Designing a nanobody against ribonuclease Z

The nanobody covers a largely hydrophobic stretch of strands on ribonuclease Z from Nitrososphaerota, bordered by loops bearing prolines and charged side chains. All structures and outcomes here come from comparing computer predictions, and none is measured.

Target sequence: MQQGEEVVIENKSIKPSEVMGPNIPGKKIGVSGDTRPTKKLEVFFKNCDYLVFDSTYLDELKEKAIQTLHSTAKEAAVFAKNANVSNLILTHFSARYKDEKVLLDEAKTVHNSVIAANDQLKIDIV

Starting nanobody: QVQLQESGGGLVQPGGSLRLSCAASGLTSSILLPGWFRQAPGKEREFVAMILWNGGNTDYADSVKGRFTISRDNGKNTVYLQMDSLKPEDTAVYYCAAISYYRSPDYGPKLHLSWGQGTQVTVSS

The two are predicted to dock like this:
Amino acid sequence: MQQGEEVVIENKSIKPSEVMGPNIPGKKIGVSGDTRPTKKLEVFFKNCDYLVFDSTYLDELKEKAIQTLHSTAKEAAVFAKNANVSNLILTHFSARYKDEKVLLDEAKTVHNSVIAANDQLKIDIV
Amino acid sequence: QVQLQESGGGLVQPGGSLRLSCAASGLTSSILLPGWFRQAPGKEREFVAMILWNGGNTDYADSVKGRFTISRDNGKNTVYLQMDSLKPEDTAVYYCAAISYYRSPDYGPKLHLSWGQGTQVTVSS
Repeated sequence: MQQGEEVVIENKSIKPSEVMGPNIPGKKIGVSGDTRPTKKLEVFFKNCDYLVFDSTYLDELKEKAIQTLHSTAKEAAVFAKNANVSNLILTHFSARYKDEKVLLDEAKTVHNSVIAANDQLKIDIV
Repeated sequence: QVQLQESGGGLVQPGGSLRLSCAASGLTSSILLPGWFRQAPGKEREFVAMILWNGGNTDYADSVKGRFTISRDNGKNTVYLQMDSLKPEDTAVYYCAAISYYRSPDYGPKLHLSWGQGTQVTVSS
């Protein structure tokens, strides 16, 4: 799954370059995009050293995550644990959260290595 | 978008130490995962160490655990590799690398890999 093969996820044809990070020696790096966690994705991202995953809401708003086809911080962390991901990187936080720490704290109840990408996105957008 | 410049390489005797530096410039706020890789003559480039920019979690190749330490300067755009107890098999060109995070309006999040030009480390009598 490191390069070249087309993968079908959620009835969509997705190329590895659209869901895998850059090829880096000795490390498997994945990027989920805006998504719900699924079993097919867990297989696709199995054993990633680093995974960037959608974490739009806290799990208390799981219904909203489902309705908008996004994920919660807890769902991202459960996903990472099930896929044996070493380092989870959360992204795509709802603007309702003033401090992404609340999302990190939720994910850390499930997965032991979690960081946020949000601060870097703010600066890059400028 | 991100430019990387290594320094600190050189010739050292077995058992010696070197400290490599990697200065980052450009869109440095986008950096998620800076790290060090190396390539010995006739071999493929291999992972040495990485550090998560936020949180500071580190990851090392088994061959360097306990001898090498990756670190970064808070608020600075510099990543270091402290190399102790150097052995002849550590001889290689050492490359700084950084994975940066972007969010594309059309395709969601993207990761980009930047490489420095490399610095030679030679461990020999």

Numbering is sequential along each chain. Changed residues always belong to the binder, and the partners they touch to the target. Each mutant is compared with the parent sequence, the best design so far, which stays the same unless stated.

1. Q: Are proline in place of Ser29, glycine in place of Asp59 and histidine in place of Arg103 neutral for binding? Ser29 grazes target Gln120 and Ile123, Asp59 forms a salt bridge with Lys27, and Arg103 pairs with Asp34 while resting on His92. A: No, they are predicted to be highly detrimental. No reliable binding arrangement emerges, plausibly because both salt bridges are removed.

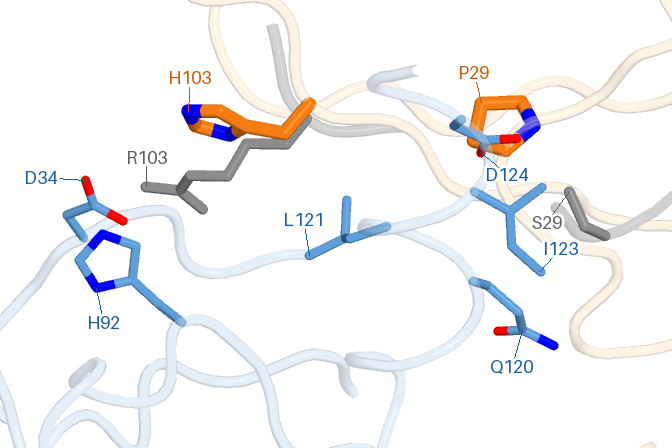
Histidine in place of Arg103 and proline in place of Ser29, overlaid on the parent's pose near target Asp34, His92 and Gln120, with old side chains gray, new ones orange and target residues blue. Dashes in these pictures mark polar contacts in a single prediction; the text goes by what most predictions agree on, which may be fewer bonds.

2. Q: Could threonine in place of Ser30, glycine in place of Trp53 and phenylalanine in place of Tyr101 cost the binder some grip? Ser30 brushes target Gln120, and Trp53 has no steady partner. Tyr101, in CDR3, hydrogen-bonds to Thr91 and lies against Val52, Ala117 and Leu121. A: Yes, the predicted grip loosens. The binder shifts, Thr30 meets Lys122, Gly53 grazes Ile115, and Phe101 rests on Ala117 and Asn118. Phenylalanine lacks the hydroxyl for bonding to Thr91, which may contribute.

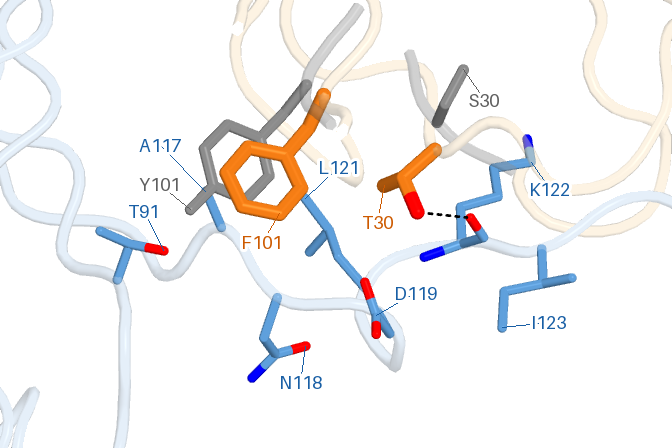
Phenylalanine in place of Tyr101 and threonine in place of Ser30, near target Thr91, Ala117 and Lys122.

3. Q: Are lysine in place of Ile31, aspartate in place of Asn57 and lysine in place of Leu111 worth making? Ile31 has no steady partner, Asn57 hydrogen-bonds to target Ser113, and Leu111 covers Pro22 and Val31. A: Probably not; binding is predicted to fall sharply. The binder cannot be placed confidently, perhaps because Lys111 would bury a charge against nonpolar side chains.

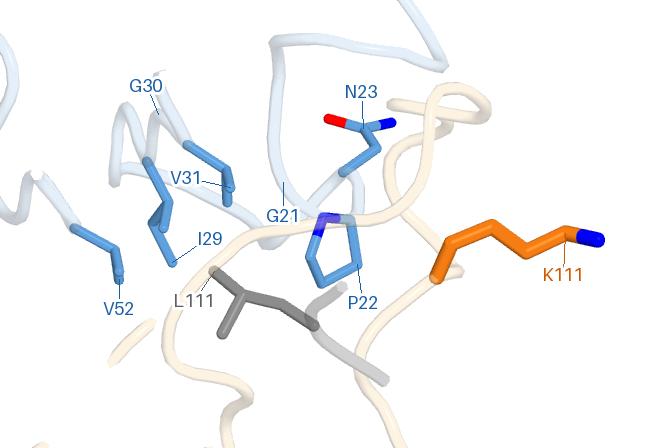
Lysine in place of Leu111, overlaid on the parent's pose near target Pro22 and Val31.

4. Q: Could arginine in place of Leu32, leucine in place of Ile99 and isoleucine in place of Leu111 give a tighter hold? Leu32 touches target Ile89 and Ala117, Ile99 touches Ile24 and Ile29, and Leu111 touches Pro22 and Val31. A: No, a far looser hold is expected. No dependable complex emerges. Arginine on a hydrophobic patch is the likeliest culprit, though altered branching at the other positions could also matter.

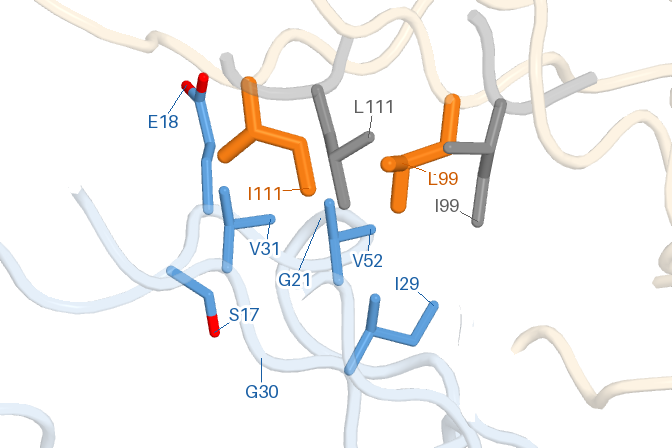
Isoleucine in place of Leu111 and leucine in place of Ile99, near target Ile29 and Val31.

5. Q: Do alanine in place of Pro34, methionine in place of Leu52 and arginine in place of Lys110 compromise recognition? Only Leu52, in CDR2, has steady partners: target Tyr50, Asn87 and Ile115. A: No, predicted recognition improves, and all three changes enter the parent sequence. Met52 keeps those partners, Arg110 skims Val7 and Val19, and Ala34 makes no lasting contact. Binder Asn54 loses its hydrogen bond to the backbone of target Ala116. Flexible methionine may fit better, but the contacts offer no clear explanation.

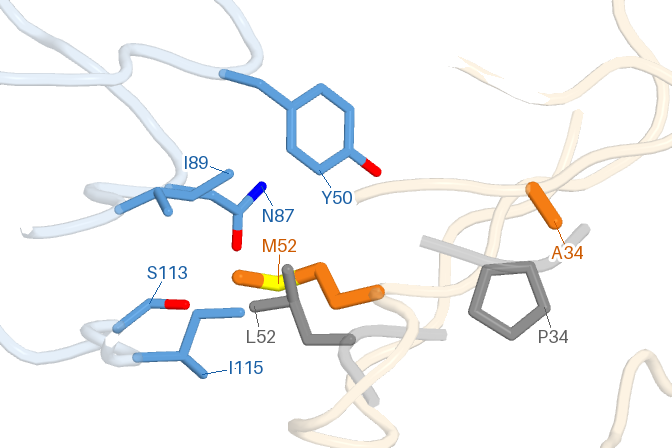
Methionine in place of Leu52 and alanine in place of Pro34, with target Tyr50, Asn87 and Ile115.

6. Q: Would methionine in place of Ile99, asparagine in place of Tyr101 and leucine in place of Tyr102 make the nanobody bind differently? Ile99 touches target Ile24, Tyr101 covers Val52, Thr91 and Leu121, and Tyr102 has no steady partner. A: Yes, it is predicted to bind more weakly. The binder shifts, Met99 adds Pro22 and Ile29, Asn101 hydrogen-bonds to Asp119, and Leu102 stays unengaged. These gains apparently cannot replace the aromatic ring's packing.

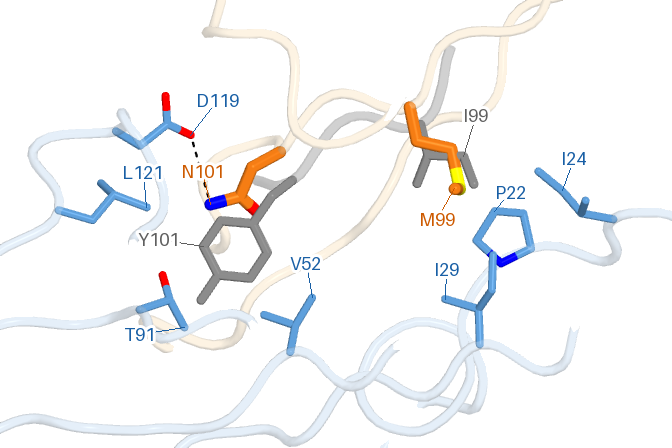
Asparagine in place of Tyr101 and methionine in place of Ile99, near target Ile24, Thr91 and Asp119.

7. Q: Are threonine in place of Ser100, serine in place of Pro109 and proline in place of His112 neutral for binding? Of these CDR3 residues, only Pro109 steadily touches the target, at Val31 and Gly33. A: No, they are predicted to be beneficial, and all three join the parent sequence. Ser109 only grazes Val31, Val52 and Thr91, and the other two remain unengaged. The binder resettles, trading several contacts, and its Leu111 gains target Val52. Moving a proline may reshape the loop favorably, though no single change can be credited.

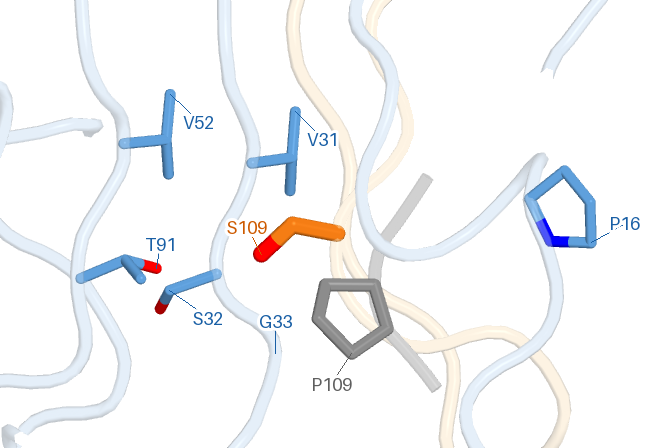
Serine in place of Pro109, near target Val31, Gly33 and Val52.

8. Q: Could phenylalanine in place of Leu33, glutamine in place of Asn57 and tyrosine in place of Arg103 cost some grip? Leu33 touches target Tyr50, Asn57 bonds to Ser113, and Arg103 engages Asp34, His92 and Asp119. A: Yes, the modelled grip loosens greatly. In a shifted pose, Phe33 adds Ile89, Gln57 bonds to Asn87, and Tyr103 lies against His92 and Ile123. Losing the salt bridge to Asp34 probably outweighs these additions.

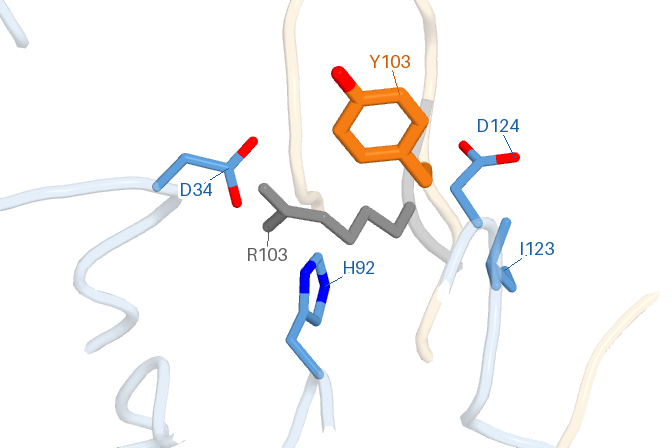
Tyrosine in place of Arg103 near target Asp34 and His92, with the parent overlaid on the new pose.

9. Q: Is it worth putting glutamine in place of Tyr101, glutamine in place of Tyr107 and arginine in place of Leu113? Tyr101 bonds to target Thr91 and lines Ala117, Asn118 and Asp119, Tyr107 has no steady partner, and Leu113 covers Pro22. A: Probably not; a steep fall in binding is predicted. The binder moves, and Gln107 and Arg113 make only glancing contacts. Gln101 keeps the Thr91 bond without the packing, suggesting that this bond cannot make up for lost nonpolar contact.

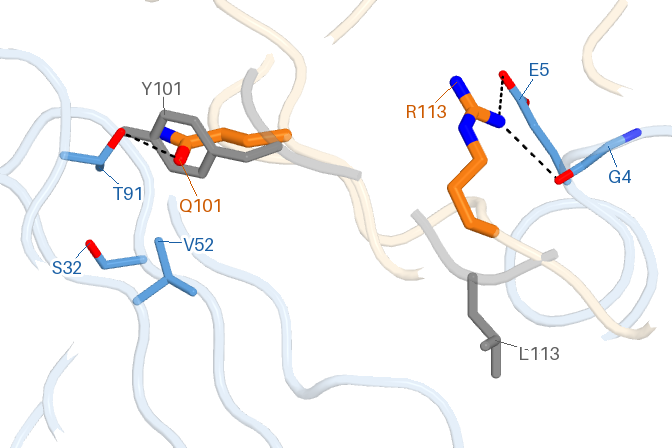
Glutamine in place of Tyr101 and arginine in place of Leu113 near target Thr91 and Glu5, with the parent overlaid on the new pose.

10. Q: Could tyrosine in place of Leu32, valine in place of Ile99 and phenylalanine in place of Arg103 tighten the hold? Leu32 touches target Ile89, Ile99 touches Pro22, and Arg103 bonds to Asp34 and His92. A: No, the computed hold is much looser. Tyr32 adds Ala117 and Val99 keeps Pro22, but Phe103 scarcely reaches His92. The pose shifts, and binder Tyr101 loses its bond to target Thr91. The missing polar links are a likely cause.

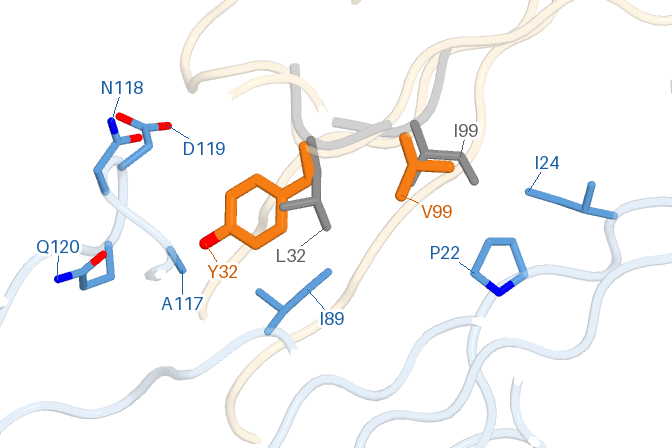
Tyrosine in place of Leu32 and valine in place of Ile99, near target Ile89, Ala117 and Pro22.

11. Q: Do isoleucine in place of Leu33, serine in place of Asp59 and aspartate in place of Tyr101 compromise recognition? Leu33 touches target Tyr50, Asp59 pairs with Lys27 but sits near like-charged Asp49, and Tyr101 spans Thr91 and the Asp119 loop. A: Yes, predicted recognition is severely compromised. No convincing pose appears. A salt bridge and a ring are gone, and Asp101 may repel target Asp119.

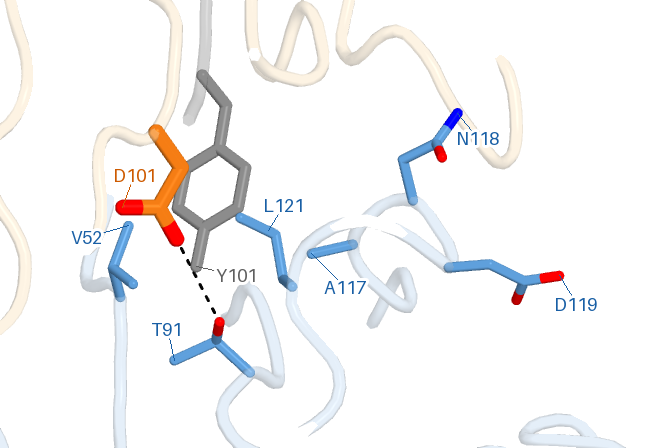
Aspartate in place of Tyr101, near target Thr91 and Asp119.

12. Q: Would methionine in place of Leu33, leucine in place of Met52 and leucine in place of Tyr102 alter binding? Leu33 touches target Tyr50, Met52 touches Tyr50, Asn87 and Ile115, and Tyr102 has no steady partner. A: Yes, weaker binding is expected. Met33 keeps Tyr50, Leu102 stays unengaged, and Leu52 misses Asn87, although contacts form elsewhere. This fits a preference for methionine at position 52 without isolating it.

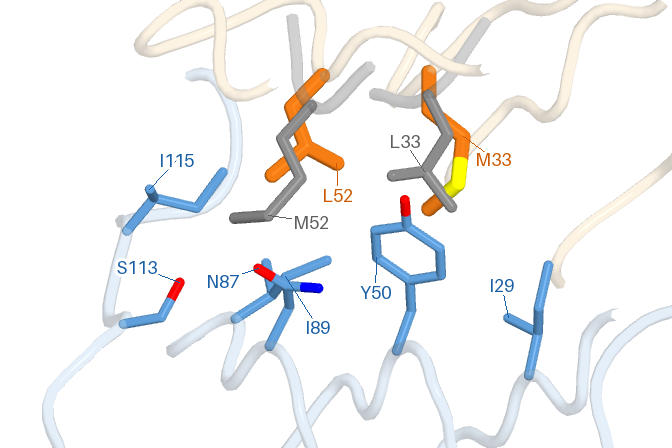
Leucine in place of Met52 and methionine in place of Leu33, near target Tyr50, Asn87 and Ile115.

13. Q: Are proline in place of Leu33, glycine in place of Tyr101 and methionine in place of Leu113 neutral changes? Leu33 meets target Tyr50, Tyr101 meets Thr91 and the Asp119 loop, and Leu113 meets Pro22. A: No, they are predicted to be very damaging. The binder's placement becomes uncertain. Glycine removes the ring and its hydroxyl, while proline may distort CDR1.

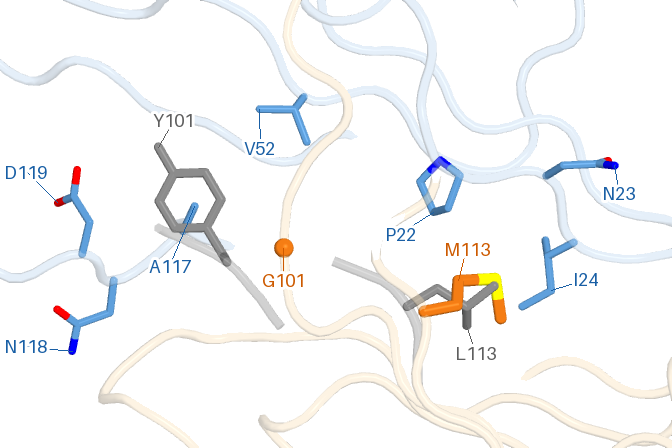
Glycine in place of Tyr101 and methionine in place of Leu113, overlaid on the parent's pose near target Ala117 and Pro22.

14. Q: Could lysine in place of Leu33, serine in place of Asn54 and arginine in place of Leu113 cost some grip? The leucines cover target Tyr50 and Pro22 respectively, and Asn54 brushes Ile115. A: Yes, the predicted grip loosens drastically. No trustworthy arrangement emerges, plausibly because two hydrophobic contacts now have to accommodate charges.

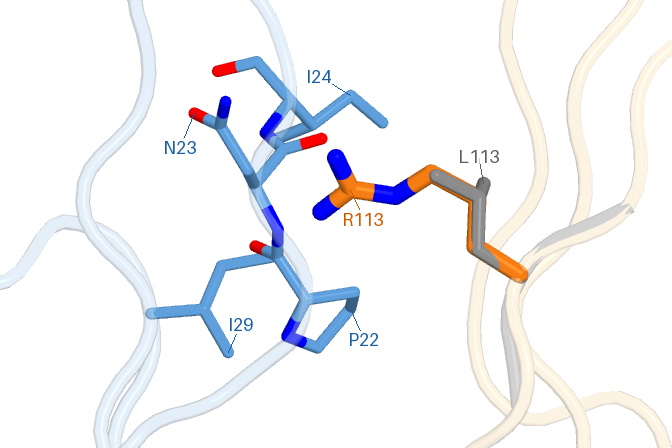
Arginine in place of Leu113, overlaid on the parent's pose near target Pro22 and Ile24.

15. Q: Are serine in place of Asn57, proline in place of Arg110 and methionine in place of Leu111 worthwhile? Asn57 bonds to target Ser113, Arg110 has no steady partner, and Leu111 nestles against Pro22, Val31 and Val52. A: Probably not; predicted binding drops a long way. With no reliable pose, the cause is unclear. Serine may fall short of Ser113, or proline may bend CDR3 away from its hydrophobic patch.

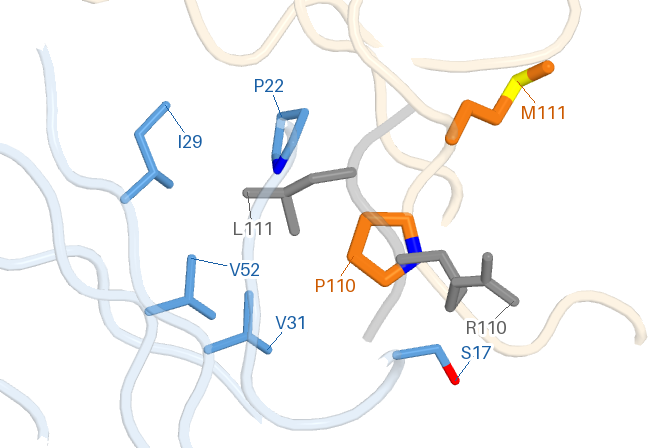
Methionine in place of Leu111 and proline in place of Arg110, overlaid on the parent's pose near target Pro22, Val31 and Val52.

The best design is mutant 7, predicted to bind far better than the start. It carries Ala34, Met52, Thr100, Ser109, Arg110 and Pro112.

Final nanobody: QVQLQESGGGLVQPGGSLRLSCAASGLTSSILLAGWFRQAPGKEREFVAMIMWNGGNTDYADSVKGRFTISRDNGKNTVYLQMDSLKPEDTAVYYCAAITYYRSPDYGSRLPLSWGQGTQVTVSS

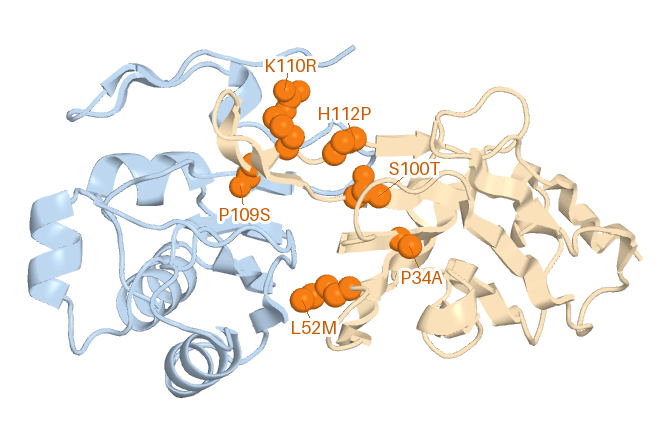
The final complex, with the target pale blue, the binder pale orange and side chains that differ from the start as orange spheres.

The predictions favor a binder that covers this target's nonpolar surface with hydrophobic side chains. Binder Leu32, Leu33, Met50 and Met52 cover the patch around target Tyr50, Ile89 and Ile115, while binder Ile99, Leu111 and Leu113 gather around target Pro22. Framework residues Phe37 and Trp115 rest on target Ile24 and Pro25.

They also favor keeping specific polar links: binder Arg103 to target Asp34, Asp59 to Lys27, Asn57 to Ser113, and Tyr101 to Thr91, where both ring and hydroxyl seem useful. Mutants that put charges on the contacting leucines, or replace Tyr101 or Arg103, consistently fare worse. Because the changes come in groups, these preferences are inferences, but they point toward preserving those anchors while varying the loop residues around them.